Client: Which surface of the SsrA-binding protein from Burkholderia orbicola does this 71-residue minibinder cover?

Target: MSIIDNRKAHFDYHIEERYEAGLVLEGWEVKALRAGRGQIKEGYVVVKNAEIFLIGTHISPLPEASTHIKPDPVRTRKLLLHREEIKKLIGKVEQRGYTLVPLNFHYKGGRVKCDIALAKGKKLHDKRETEKKRDWEREKARIMRAGT

Starting binder: QMTRAQLRRKLRSSQLFYLQMRGALRFWEARLAAGDGGDPDAIRAPIAHARRYIRQERREIRYLRRKLREQ

Folding the sequences together gives this model.
Amino acid sequence: MSIIDNRKAHFDYHIEERYEAGLVLEGWEVKALRAGRGQIKEGYVVVKNAEIFLIGTHISPLPEASTHIKPDPVRTRKLLLHREEIKKLIGKVEQRGYTLVPLNFHYKGGRVKCDIALAKGKKLHDKRETEKKRDWEREKARIMRAGT
Amino acid sequence: QMTRAQLRRKLRSSQLFYLQMRGALRFWEARLAAGDGGDPDAIRAPIAHARRYIRQERREIRYLRRKLREQ
Repeated sequence: MSIIDNRKAHFDYHIEERYEAGLVLEGWEVKALRAGRGQIKEGYVVVKNAEIFLIGTHISPLPEASTHIKPDPVRTRKLLLHREEIKKLIGKVEQRGYTLVPLNFHYKGGRVKCDIALAKGKKLHDKRETEKKRDWEREKARIMRAGT
Repeated sequence: QMTRAQLRRKLRSSQLFYLQMRGALRFWEARLAAGDGGDPDAIRAPIAHARRYIRQERREIRYLRRKLREQ
């Protein structure tokens, strides 16, 4: 059962592969999502230390949320995938042009799940944005090679 | 104590994370500039988070490079 769909991702990217991930949520976040207080379209998925995380998603606490917890609407949230899937994604993300994006939140077996996609950006028609992308790819290659 | 191999793996992971955060920042800045992201405040918070991660990860990369040189 769907909670939120990231429709804009399908306009921005060519989707190559999809993965269903677990999503580690606090109790107040589960309640907030059930009340329709989540936003996913600004989300981004990153890898670090063989783990995978969802960043940039906004979940607004309900007015009744406890002040003892100090809810952070944009906190970094851990995604749960099999280790072999994470290894594959690390290899893909190192390749030129690949990124990871969230596609949706949905319920499965009473738990919130997040589909993520391995994706490439679509063509840019703006010359300025094309030059920025080219500069970025050069900088990325330089940083990954230097190791110093 | 980390071995050289462990330090190199950690350095590569930090470099990749740094680059991903740079990519995320570019993504959100472009949306903010285009005005197509809906609520601008919803985009500004991820931008602020990304900038903090980038600063922290640059420090981590410098630290790991220094440790590798010392071995």

Consultant: Its two helices cover a patch of strands and neighbouring loops, and the first also lies against a helix near the target's C-terminus. Every structure and outcome here is computed, and none comes from a binding measurement.

Client: In the binder's first helix, K10 only grazes target N49. What does K10->R do?

Consultant: Predicted affinity is essentially unchanged, so the starting design remains our reference, the best so far. The arginine finds no lasting partner.

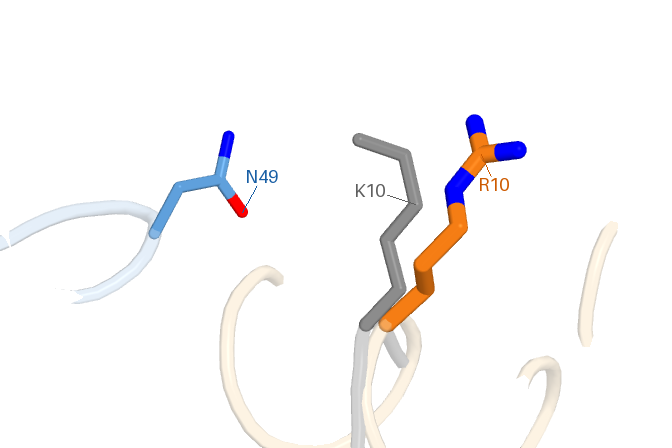
K10->R beside target N49, with the old side chain gray, the new one orange and target residues blue. Each close-up shows one of several predicted models, with close polar atoms joined by dashes; a bond that most other predictions lack is treated as absent in the text.

Client: Binder M21 rests against target I55. What about M21->S?

Consultant: This mutant is predicted to bind more weakly. Serine only brushes target Y44, and binder W28 loses its packing against target I55 and G56. Methionine's bulk probably supports that cluster.

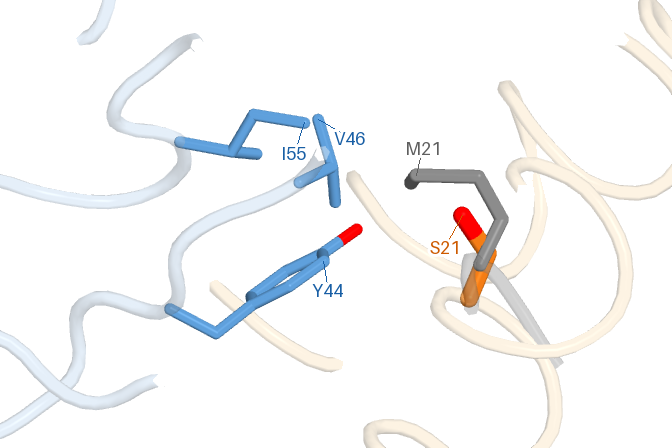
M21->S with target Y44, V46 and I55.

Client: Binder L16 sits against target V47, V93 and E94. How does L16->M fare?

Consultant: Predicted affinity falls. Methionine keeps V93 and E94 but trades V47 for target M144, suggesting that branched leucine fits this site better.

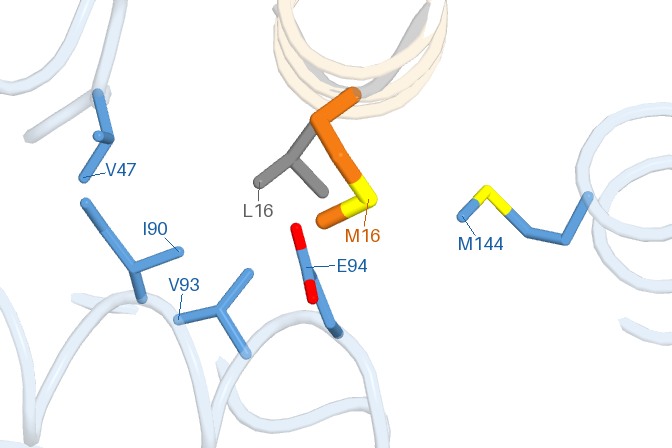
L16->M among target V47, V93, E94 and M144.

Client: Binder W28 hydrogen-bonds to the target's E42 backbone and contacts Y44, I55 and G56. What happens with W28->F?

Consultant: Binding is predicted to weaken. Of those partners, phenylalanine retains only Y44. Its smaller ring has no NH to donate a hydrogen bond, so both size and chemistry may matter.

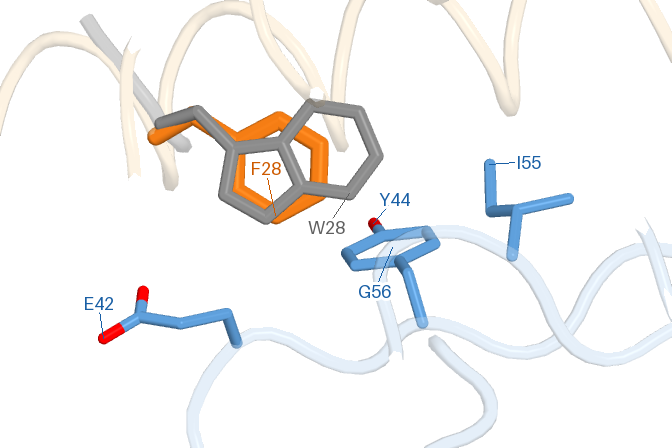
W28->F with target E42, Y44, I55 and G56.

Client: And F17->L, where the binder's ring lies on target strand residues V46 and K48?

Consultant: Predicted affinity falls sharply. Leucine touches the same residues, so these contacts alone don't explain the drop. A flat ring may cover them better, though contacts also rearrange elsewhere.

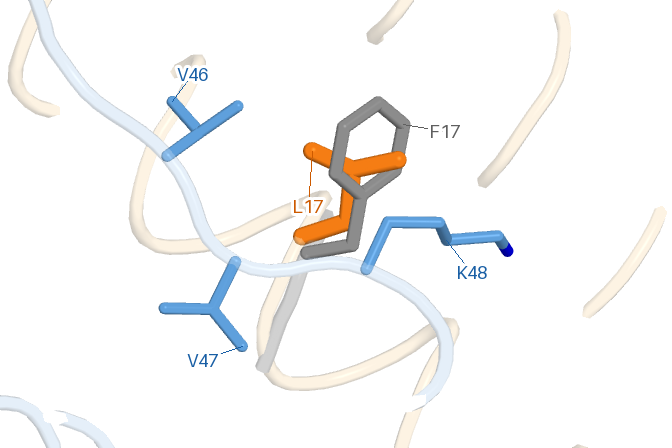
F17->L against target V46, V47 and K48.

Client: In the binder's second helix, R65 skims target I143, A146 and G147. Does R65->N matter?

Consultant: Predicted binding stays about level. Asparagine makes no persistent contact, and the arginine probably contributes little.

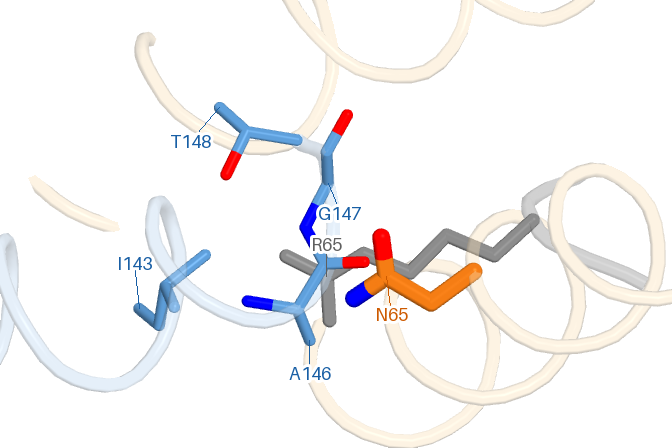
R65->N near target I143, A146 and G147.

Client: On that same helix, A42 hardly reaches target Q39. What does A42->H give?

Consultant: Predicted affinity rises, and this mutant becomes the reference. Histidine rests against target H58 and hydrogen-bonds to it, plausibly exploiting a loop beyond alanine's reach. Elsewhere, binder R22 gains a salt bridge to target E139.

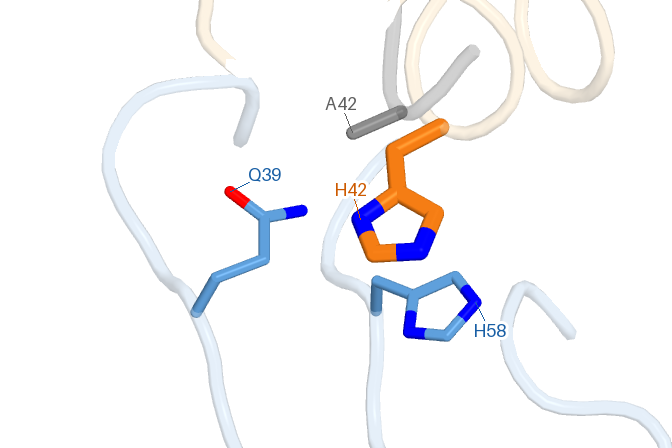
A42->H with target Q39 and H58.

Client: Binder R12 forms a salt bridge with target E94 and leans on M144. With H42 in place, what about R12->K?

Consultant: There is little change in predicted affinity, and the reference stands. Lysine holds neither contact, which suggests that both are dispensable.

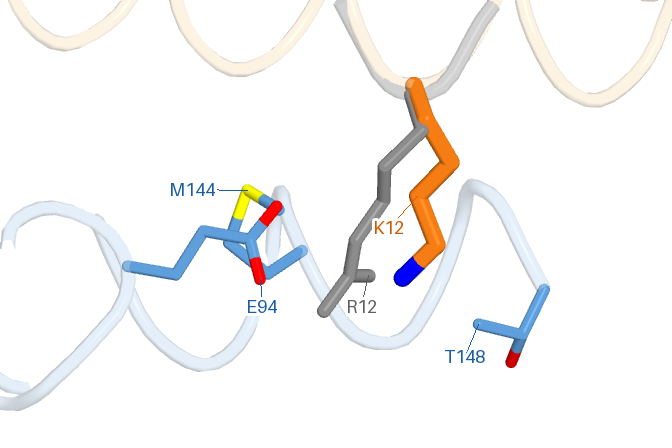
R12->K near target E94 and M144.

Client: Binder S13 hydrogen-bonds to the backbone of target N49. How does S13->T compare?

Consultant: It is predicted to bind about equally well, so serine stays. Threonine packs against N49 instead of bonding to it, perhaps an even exchange.

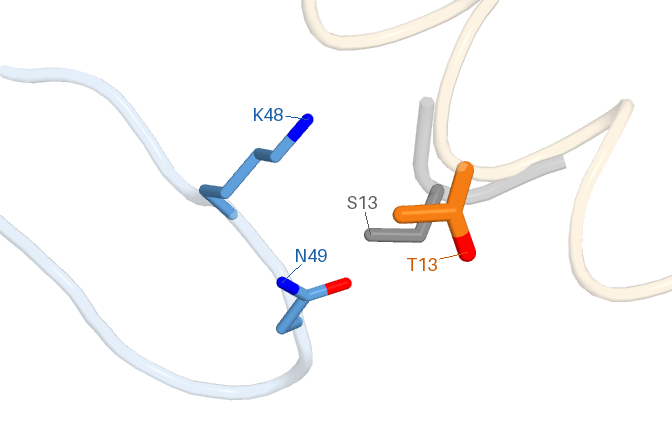
S13->T beside target K48 and N49.

Client: What of K10->H, given that binder lysine's glancing contact with target N49?

Consultant: Predicted affinity holds steady, and the mutation is not kept. Histidine also just skims N49. Taken with the arginine mutant, this points to a peripheral position.

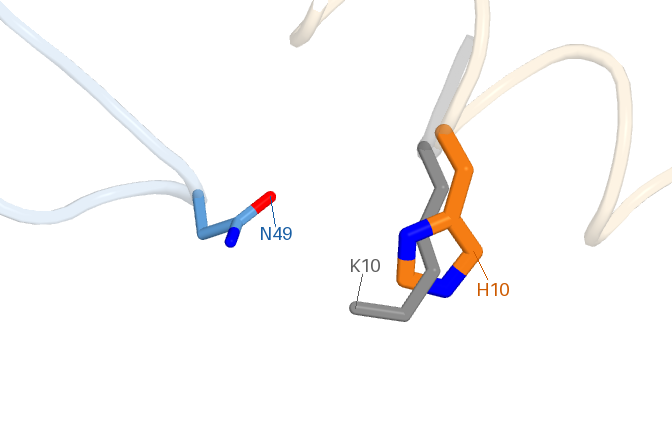
K10->H beside target N49.

Client: How about L16->D, replacing the binder leucine that contacts target V47, V93 and E94?

Consultant: The mutant is predicted to bind far more weakly. Aspartate loses that packing and merely grazes target M144, while binder R12 loses its bridge to E94. A negative charge probably suits neither the nonpolar valines nor the nearby glutamate.

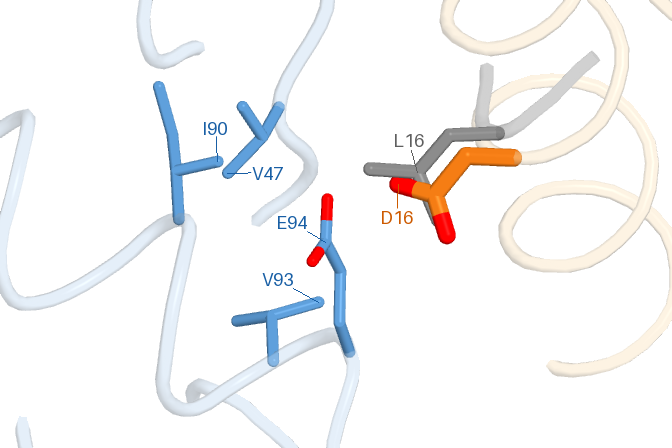
L16->D among target V47, I90, V93 and E94.

Client: Binder R22 lies against target W136 and pairs with E139. What follows from R22->Y?

Consultant: Predicted affinity drops steeply. Tyrosine hydrogen-bonds to target D135 and contacts D135, W136 and E139, but the salt bridge is gone and the binder shifts, with its R12 and L19 leaving target M144. The new contacts apparently cannot offset the lost charge and altered seating.

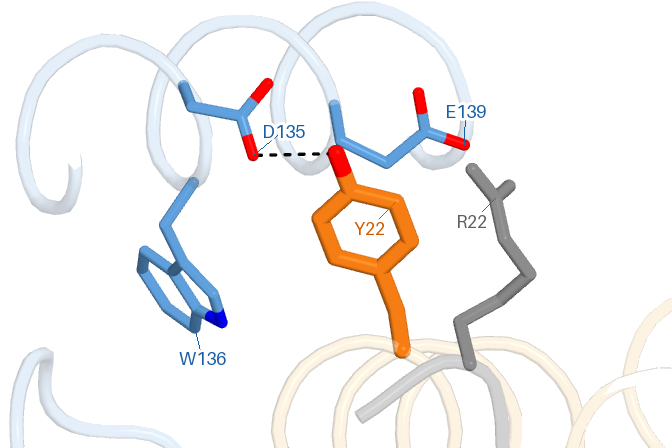
R22->Y against target D135, W136 and E139.

Client: Binder A24 sits on target Y44. What does A24->W do?

Consultant: Much weaker binding is predicted. Tryptophan keeps Y44 and reaches target V101, but binder M21 loses target I55, and binder F27 loses target E42 and Y44. The large ring likely crowds its neighbours off the surface.

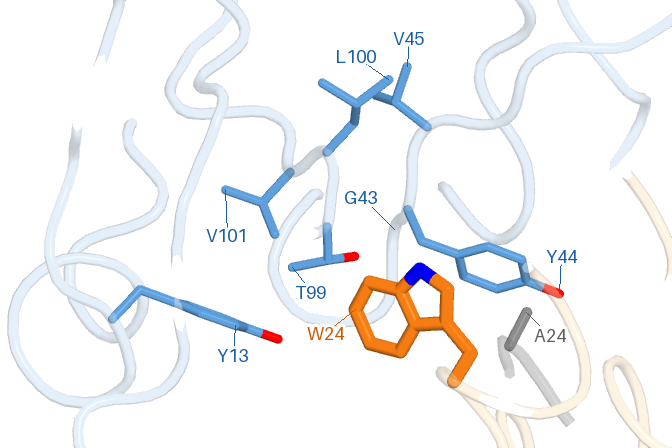
A24->W with surrounding target residues, including Y44 and V101.

Client: In the loop between the binder's helices, G38 lightly touches target K41. And G38->S?

Consultant: This mutant is predicted to bind more tightly and becomes the reference, retaining H42. Serine hydrogen-bonds to target Q39 and E42, and its backbone also bonds to E42. The added hydroxyl probably helps fasten the binder's loop to this polar target loop.

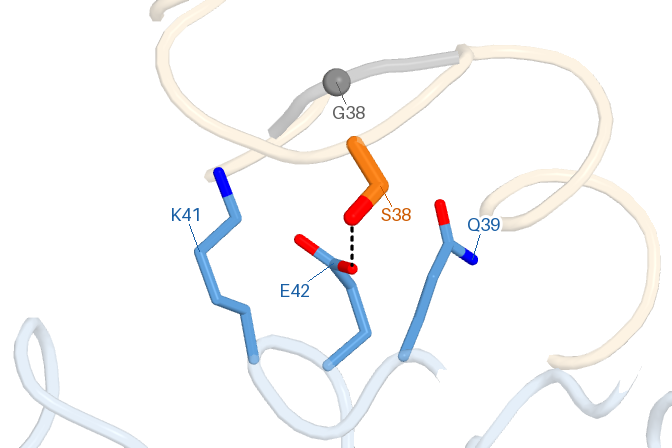
G38->S with target Q39, K41 and E42.

Client: Binder W28 now contacts target E42, I55 and G56, still bonding to the E42 backbone. How does W28->M fare?

Consultant: The fall in predicted affinity is large. Methionine only brushes target E42 and Y44, and binder S38 loses its backbone bond to E42. As with phenylalanine, the likely problem is losing tryptophan's broad ring and hydrogen-bond donor.

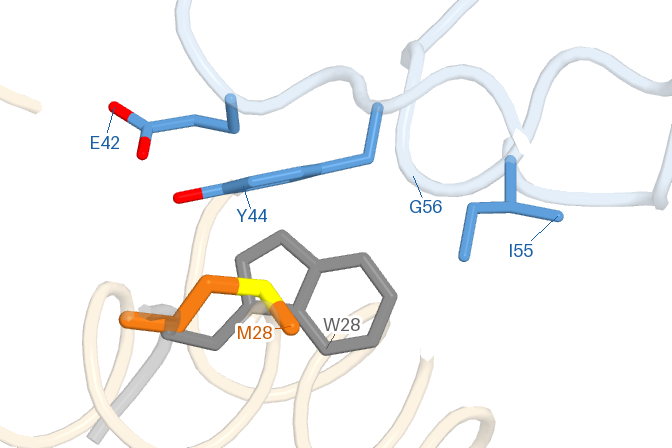
W28->M with target E42, Y44, I55 and G56.

Client: Binder F27 rests on target E42 and Y44. What about F27->K?

Consultant: Predicted binding is much the same, so the reference is unchanged. Lysine keeps Y44 and hydrogen-bonds to target Y13, while binder R31 loses its links to target D12 and K41. Gains and losses may roughly cancel.

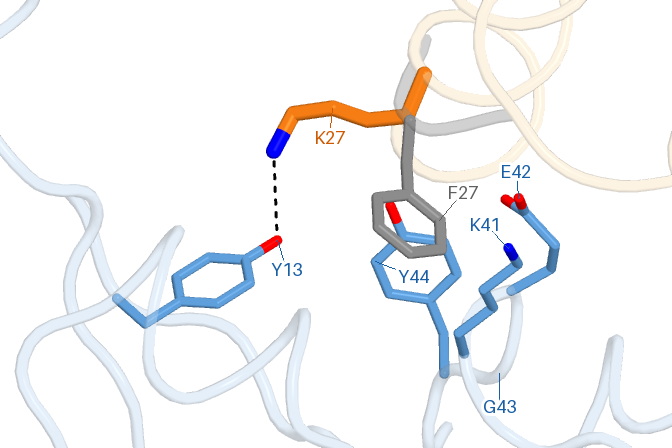
F27->K near target Y13, E42 and Y44.

Client: Which design comes out best overall?

Consultant: The one carrying A42->H + G38->S. It is predicted to bind far more tightly than the start, with a confidently modelled interface.

Final binder: QMTRAQLRRKLRSSQLFYLQMRGALRFWEARLAAGDGSDPDHIRAPIAHARRYIRQERREIRYLRRKLREQ

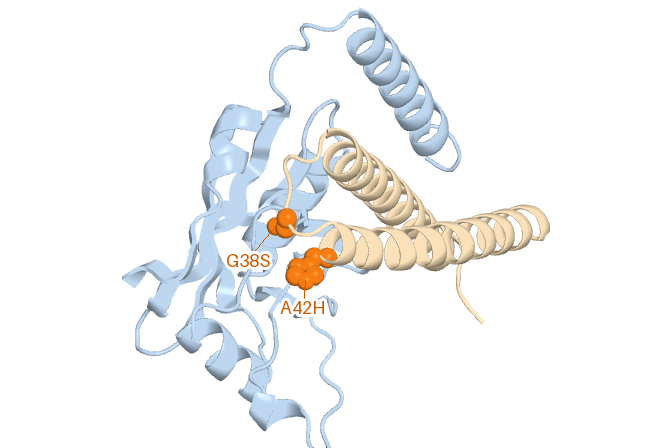
The whole final complex, with the target pale blue, the binder pale orange and the side chains from A42->H + G38->S as orange spheres.

Client: So what does this target want from a binder?

Consultant: The predictions favor a closely fitted, largely nonpolar face on the first helix. That means leucine at binder position 16 against target V47 and V93, phenylalanine at 17 over V46 and K48, and methionine at 21 on I55. Position 24 does better small, as alanine on target Y44, while 28 prefers tryptophan, which both packs and bonds to the target's E42 backbone. Arginine at 22 suits W136 and E139 on the target's helix.

Beyond that core, they favor polar side chains that reach the target's loops: serine at binder position 38 for Q39 and E42, and histidine at 42 for H58 and Q39. Binder positions 10, 12, 13, 27 and 65 tolerate the substitutions tried, without clear gain.

They argue against a negative charge at binder position 16, a small polar residue at 21, tyrosine at 22 and great bulk at 24. Even swapping one hydrophobic side chain for another at 16, 17 or 28 lowers predicted affinity, so shape appears to matter there as well as nonpolar character.